The target is a bacterial cupin fold metalloprotein of the WbuC family.

Target sequence: MKLITFGMVDELIAKAGATSRLRINHNIHESLSDPVQRLFIAAWRSSYFRPHRHPEKSEFAIVIRGLFDVIFFDDDGVVTERISAGPGTDTFAMEIPAGRYHTWIPMAEQSVFFEVKAGPYDPAASLLFAPWSPAEGTAQVKEFQAWLHTARIGERIL

Starting nanobody, numbered sequentially along its chain: QVQLQESGGGLVQPGGSLRLSCAASGSGIRIRIAGWYRQAPGKQREPVAISDNDVDPEYAEPVKGRFTISRDNAQNKVYLQMNSLKPEDTAVYYCWLMLAYTGEQSWGQGTQVTVSS

Modelled complex:
Amino acid sequence: MKLITFGMVDELIAKAGATSRLRINHNIHESLSDPVQRLFIAAWRSSYFRPHRHPEKSEFAIVIRGLFDVIFFDDDGVVTERISAGPGTDTFAMEIPAGRYHTWIPMAEQSVFFEVKAGPYDPAASLLFAPWSPAEGTAQVKEFQAWLHTARIGERIL
Amino acid sequence: QVQLQESGGGLVQPGGSLRLSCAASGSGIRIRIAGWYRQAPGKQREPVAISDNDVDPEYAEPVKGRFTISRDNAQNKVYLQMNSLKPEDTAVYYCWLMLAYTGEQSWGQGTQVTVSS
């Protein structure tokens, strides 16, 4: 039996704040082979989730703390949808379709979501970054993140 | 382009140990995700051990507790320590990297591991 407590979530948030990415996963699954991958992700407001897609797998997510905006893009980086998700909004959970470029924007100082997806986990096959987005750790990230916080449907940074 | 060179494979008896090394060469290398995959005869290549920055390593169920992935980011090397080897671990083992700055993936040529009495 694995019990997940609010104290463990608080610890996860604290650990996230100490990382260079300002986010961290807590995996509930025990191995790459688990057919049901399930994890918590804690993130601070400045954490950058590089826009990406999963060619063949949808992801189901529940925001359990804070607030995220989830942004969808077409292949050219034009914003096609923007959804606010969190306990204080009408939307607290969503399924992200396979193949869609998307990103998570932490809108509260500390936010956490729970994610479920089909396994097994194979990052070589399942994680494709958007080529128009800056890679983590590059100088362009700060300006791109500032744009993401205010980006509207139909806009593109480039 | 990043080039990967594996070493450390070979023939070993059941219960034995091997340590695989993967050296990455090229310019501007910063590793986001490192992994070891394996392909047994007649089977598809499968992930064995994955190391992502800021996350504990993850392992395939058959190797969990026996294999350990580690990285030396300063030397751009990735390792797989393989303990308590079993005949079913016999496969070609491939090093795989995803680069932080580009998201590009690179594969090594593979190294044979054979576990037999």

All structures and outcomes described here are computed predictions, and none has been checked by experiment.

Problem: The binder's Tyr101, in CDR3, rests on target Thr138, while its Gln105 lies against target Ala124 and hydrogen-bonds to that residue's backbone. What do Y101N and Q105E do together?

Solution: Predicted binding is essentially unchanged, and the starting design remains the parent. Asn101 only grazes the target's loop around Glu136, and Glu105 hardly reaches Ala124, so the original contacts appear dispensable.

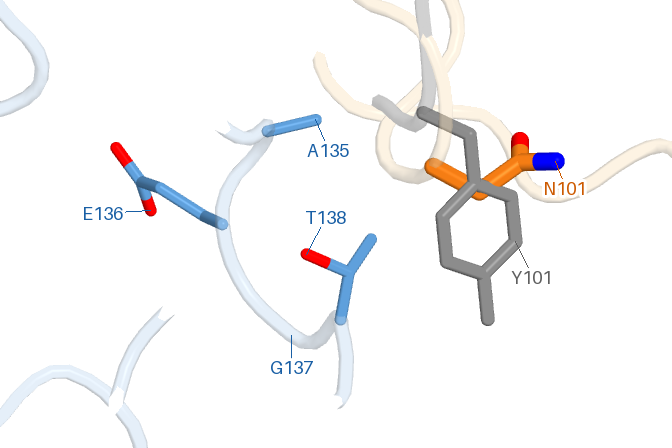
Y101N near target Ala135, Glu136, Gly137 and Thr138, with the old side chain gray, the new one orange and target residues blue. In every panel, a dashed line is a polar contact in that particular model; the discussion ignores those that don't recur across predictions.

Problem: In the binder's CDR2, Tyr59 makes a backbone-to-backbone hydrogen bond with target Leu32. How does Y59R fare?

Solution: It is predicted to weaken binding and is dropped. The binder shifts, placing Arg59 against target Met8 and His26, in a salt bridge with Glu11 but near the like-charged Lys15. Binder Glu58 loses its contacts with target Asn27, His29 and Leu32, a loss that new contacts at Tyr121 and Pro123 apparently cannot offset.

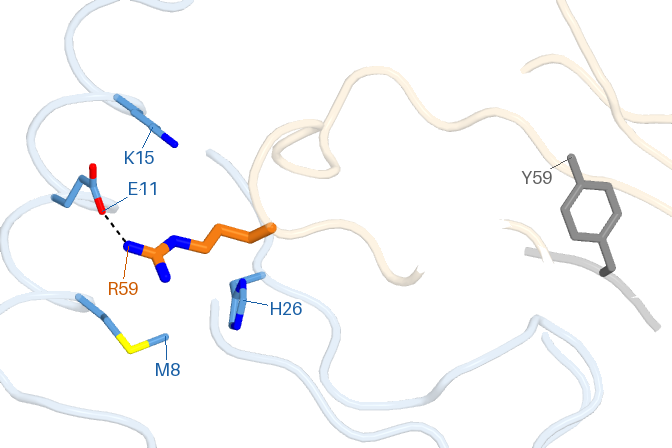
Y59R with target Met8, Glu11, Lys15 and His26, the old binder laid onto the new pose.

Problem: Binder Ile33, in CDR1, just brushes target Pro123 and Leu127. What follows from I33V?

Solution: Computed binding stays about level, and the parent is retained. The shorter valine has no lasting contact with the target, which suggests that the lost methyl group contributes little.

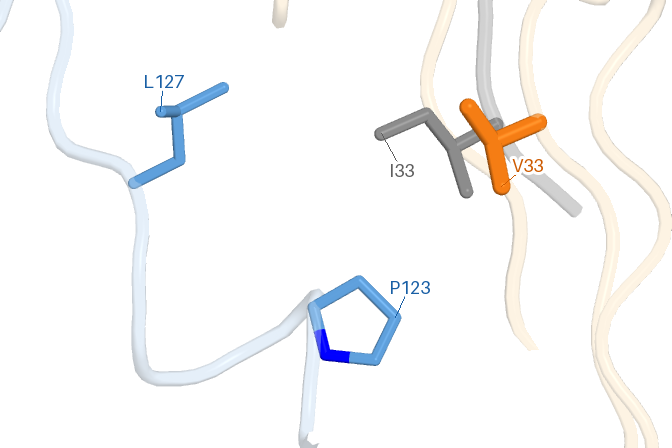
I33V beside target Pro123 and Leu127.

Problem: The binder's Arg30, in CDR1, has no consistent target contact, whereas its Glu58, in CDR2, hydrogen-bonds to target Asn27 and His29 and lies against Leu32. What happens with R30L and E58T?

Solution: Predicted binding is weaker, so neither is kept. Leu30 makes no lasting contact either. Thr58 sits against target Ser31 and Leu32 but loses both hydrogen bonds, probably because it is too short. That is the likelier cost, though the substitutions are not separated.

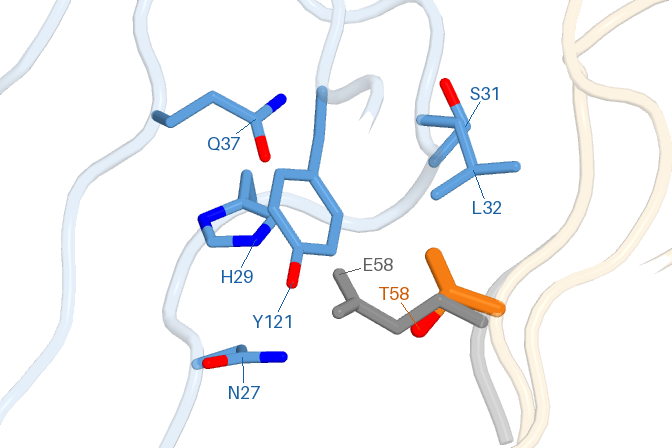
E58T among target Asn27, His29, Ser31 and Leu32.

Problem: Binder Gln105 touches target Ala124 and bonds to its backbone. What is the effect of Q105W?

Solution: Computed binding goes down sharply, and the variant is discarded. No reliable pose emerges, so its contacts cannot be read. Since glutamate is tolerated here, the bulk of the indole ring is a more plausible cause than the loss of glutamine's bond.

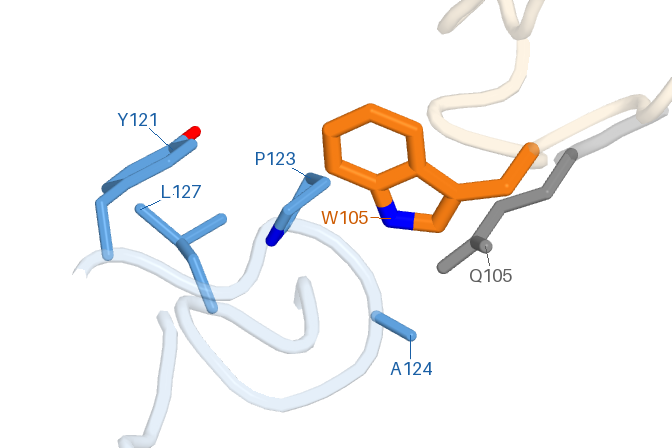
Q105W with target Tyr121, Pro123, Ala124 and Leu127.

Problem: The binder's Arg32, in CDR1, forms a salt bridge with target Glu136 but sits near target Arg21 and Arg23. Its Tyr101 rests on target Thr138. How do R32L and Y101I perform?

Solution: The pair is predicted to improve binding, and this variant becomes the parent. Binder Leu32 settles against target Phe129, Ile101 skims Ala135, and binder Met98 gains contact with target Leu127. Removing a positive charge from beside two arginines may be worth more than the salt bridge, although neither substitution can be credited alone.

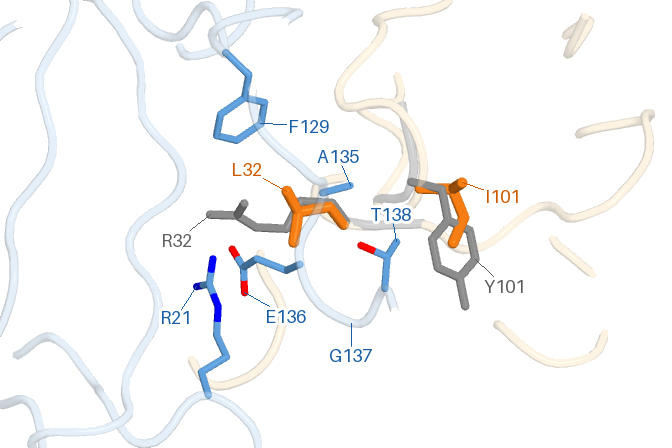
R32L and Y101I with target Arg21, Phe129 and the Ala135 to Thr138 loop.

Problem: Binder Asn53, in CDR2, has no stable contact with the target, and binder Gly103, in CDR3, only grazes target Arg50 and Phe129. What comes of N53T with G103D?

Solution: Predicted binding is stronger, and both substitutions pass into the parent. Thr53 lies against target Arg21 and hydrogen-bonds to it through its own backbone. Asp103 has no persistent partner, though its charge may suit the nearby target Arg50. Either substitution could contribute.

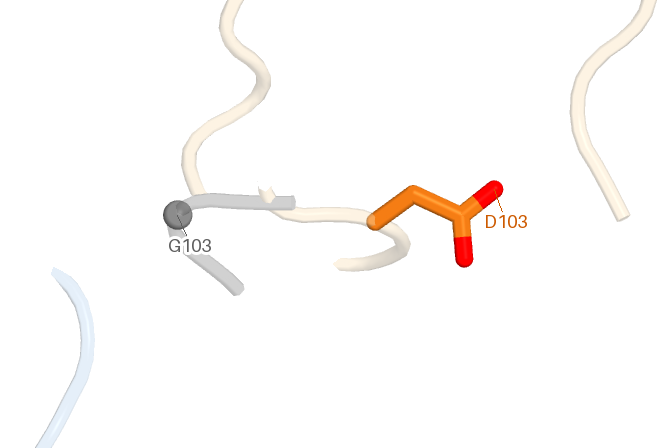
G103D, with the old binder laid onto the new pose and no target residue close enough to be drawn.

Problem: In this parent, CDR2 residue Asp54 touches target Thr19, and Tyr59 keeps its backbone bond to target Leu32. What do D54Q and Y59R do?

Solution: They are predicted to impair binding and are not adopted. Gln54 hydrogen-bonds to target Arg21 and Arg23 and pairs backbones with Asn25, while binder Thr53 loses its hold on Arg21. Arg59 preserves the backbone bond this time, but it is also unfavorable alone, which makes it the main suspect.

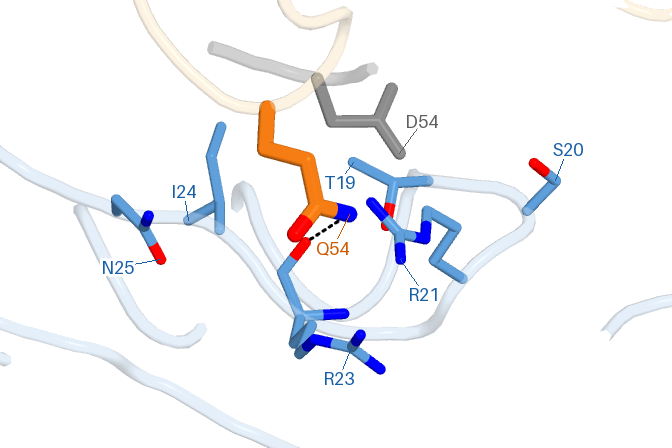
D54Q with target Thr19, Arg21, Arg23 and Asn25.

Problem: Starting again from binder Asp54 on target Thr19 and binder Tyr59 bonded to target Leu32, how do D54I and Y59N compare?

Solution: Predicted binding hardly moves, and the parent stands. Ile54 lies along target Arg21, Arg23 and Asn25, pairing backbones with Asn25. Binder Thr53 trades its earlier Arg21 contacts for a different hydrogen bond, and binder Arg30 loses a bond that the parent makes to the backbone of target Glu136. Gains and losses may cancel. Asn59 keeps the backbone bond, which evidently needs no aromatic ring.

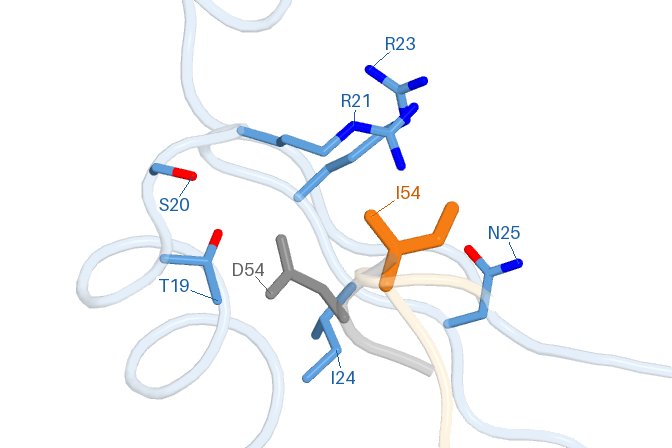
D54I with target Thr19, Arg21, Arg23 and Asn25.

Problem: The binder's Leu32 rests on target Phe129, and its Asp54 on target Thr19. What results from L32W plus D54G?

Solution: Predicted binding is much weaker, and the variant is set aside. Trp32 lies against target Arg21 and Glu136 instead of Phe129, and Gly54 scarcely touches Ile24. The binder's Thr53 and Arg30 lose their contacts with target Arg21 and Glu136, respectively. The large ring may crowd these partners, glycine may loosen CDR2, or both.

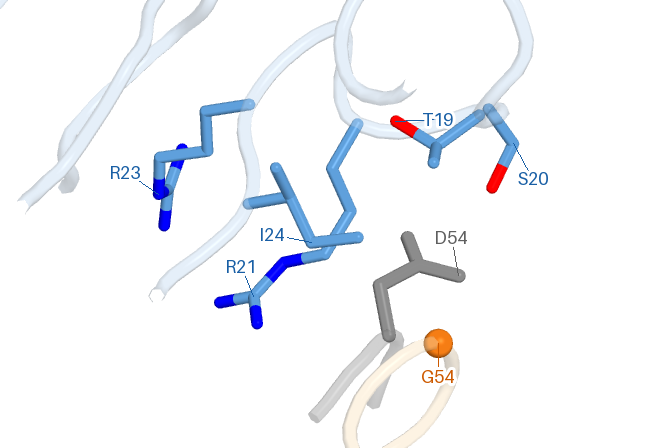
D54G near target Thr19, Arg21, Arg23 and Ile24.

Problem: Binder Ile50, in CDR2, makes nonpolar contacts with target Leu32 and Pro123, and binder Glu58 bonds to target Asn27 and His29. How does the combination of I50F and E58N fare?

Solution: Computed binding goes down, leaving the parent in place. Phe50 keeps both contacts and adds target Tyr121. Asn58 bonds to the backbone of target Leu32 but no longer to Asn27 or His29. As with threonine, short reach at position 58 is a likely cause, though the phenylalanine may share the blame.

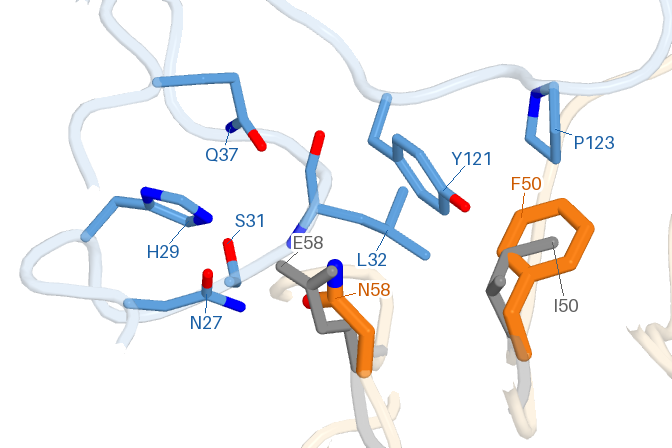
E58N and I50F with target Asn27, His29, Leu32, Tyr121 and Pro123.

Problem: In the binder's CDR3, Met98 lies against target Phe129, and Ala100 brushes target Arg50, Ala135 and Glu136. What do M98L and A100D bring?

Solution: Together they are predicted to weaken binding, and neither is carried forward. Leu98 and Asp100 touch the same residues as their predecessors, so the contacts do not explain the result. An acid near target Glu136, or a poorer fit of branched leucine, is a possible cause.

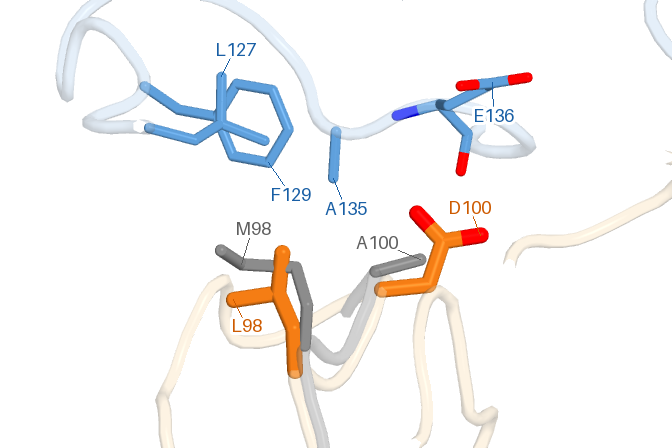
M98L and A100D with target Leu127, Phe129, Ala135 and Glu136.

Problem: Binder Glu58 bonds to target Asn27 and His29 and touches Leu32. What does E58Q do by itself?

Solution: Computed binding is about the same, and the parent keeps its glutamate. Gln58 reproduces all of these contacts. Set beside the threonine and asparagine variants, this suggests that length and hydrogen bonding matter here more than charge.

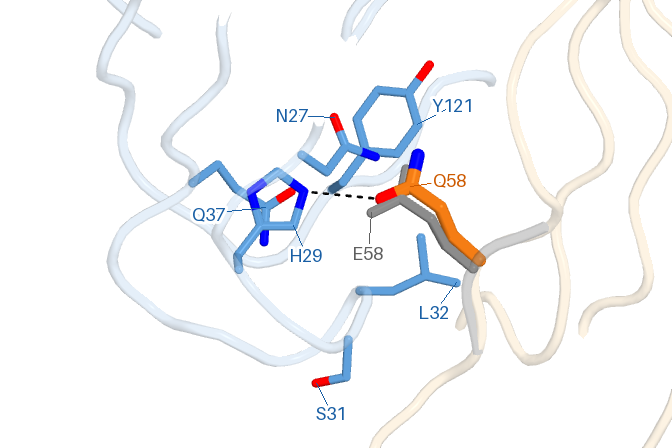
E58Q with target Asn27, His29 and Leu32.

Problem: Binder Met98 rests on target Phe129. What is the effect of M98Y?

Solution: This substitution is predicted to strengthen binding, and the variant takes over as parent. Tyr98 stays against Phe129 and adds a hydrogen bond to target Arg50, so it probably serves a nonpolar and a polar partner at once. Further along CDR3, Ile101 now pairs backbones with target Glu136 and touches Gly137, and Asp103 meets target Ala135. These gains seem to outweigh the contacts lost by binder Arg30, Leu32 and Gln105.

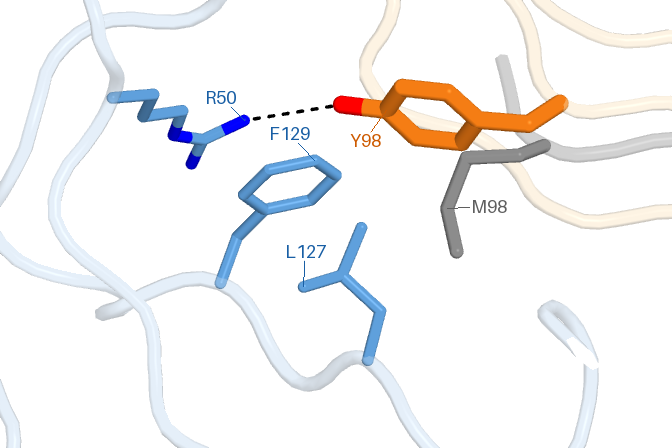
M98Y with target Arg50, Leu127 and Phe129.

Problem: The binder's Glu58 bonds to target Asn27 and His29, while its Tyr98 bonds to target Arg50 and rests on Phe129. What happens with E58Q and Y98F?

Solution: Predicted binding is weaker, so the parent is unchanged. Gln58 again keeps its contacts. Phe98 lies against target Leu127 and Phe129 but has no hydroxyl to offer Arg50. Because E58Q alone is neutral in the previous parent, the missing hydroxyl is the probable cause.

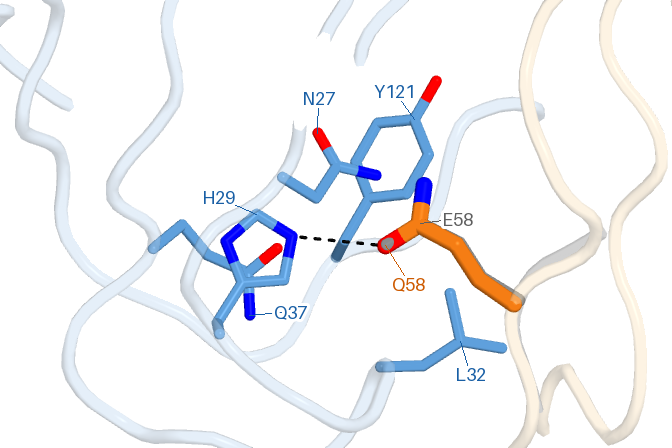
E58Q with target Asn27, His29, Leu32, Gln37 and Tyr121.

Problem: Binder Ile101 pairs backbones with target Glu136 and touches Gly137. How does I101T fare?

Solution: Computed binding goes down, and isoleucine stays. Thr101 has no steady hold on the target. The larger, nonpolar isoleucine may help seat the backbone against this loop. Asparagine is tolerated here in the starting design, but that design has no such backbone pairing to lose.

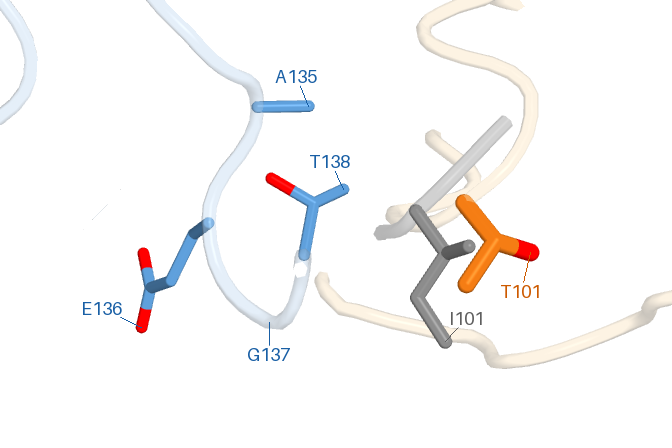
I101T beside target Ala135, Glu136, Gly137 and Thr138.

The best design overall carries R32L, N53T, M98Y, Y101I and G103D. Its predicted binding is much stronger than that of the starting nanobody, and its interface is modelled with confidence.

Final sequence: QVQLQESGGGLVQPGGSLRLSCAASGSGIRILIAGWYRQAPGKQREPVAISDTDVDPEYAEPVKGRFTISRDNAQNKVYLQMNSLKPEDTAVYYCWLYLAITDEQSWGQGTQVTVSS

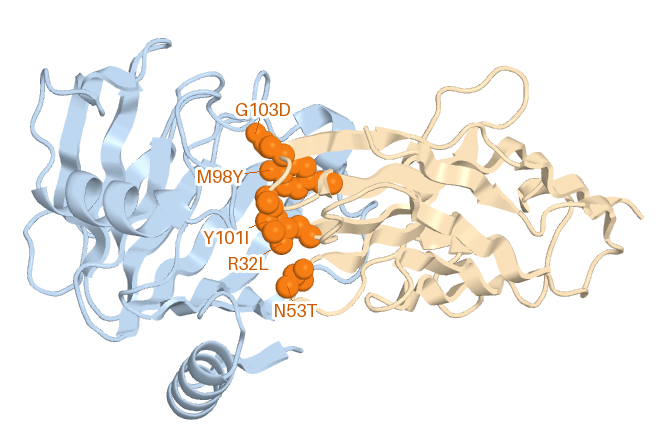
The final complex, with the target pale blue, the binder pale orange and the side chains that differ from the start as orange spheres.

The predictions favor a binder that keeps the contacts present from the start. Its Tyr37, Pro47, Ile50, Trp96 and Trp107 cover the target's Asp122 to Ala124 stretch with aromatic and nonpolar side chains, and Tyr37 adds hydrogen bonds. The backbone of binder position 59, along with Glu61 and Lys64, holds the target's Glu30 to Ser33 loop. Position 58 does best with a long polar side chain, glutamate or glutamine, that reaches target Asn27 and His29.

In CDR3, the predictions favor tyrosine at 98, with its ring on target Phe129 and its hydroxyl toward Arg50, and isoleucine at 101 against Glu136 and Gly137. Acids suit the target's arginines in the final model, where binder Asp103 forms a salt bridge with Arg50 and Asp52 with Arg21. Leucine at binder position 32 and threonine at 53 are also favored, though each is tested only as part of a pair.

The predictions argue against tryptophan at binder position 105, arginine at 59 and threonine at 101. With less certainty, because these come in pairs, they also disfavor short side chains at 58, loss of the hydroxyl at 98, L32W with D54G, and M98L with A100D.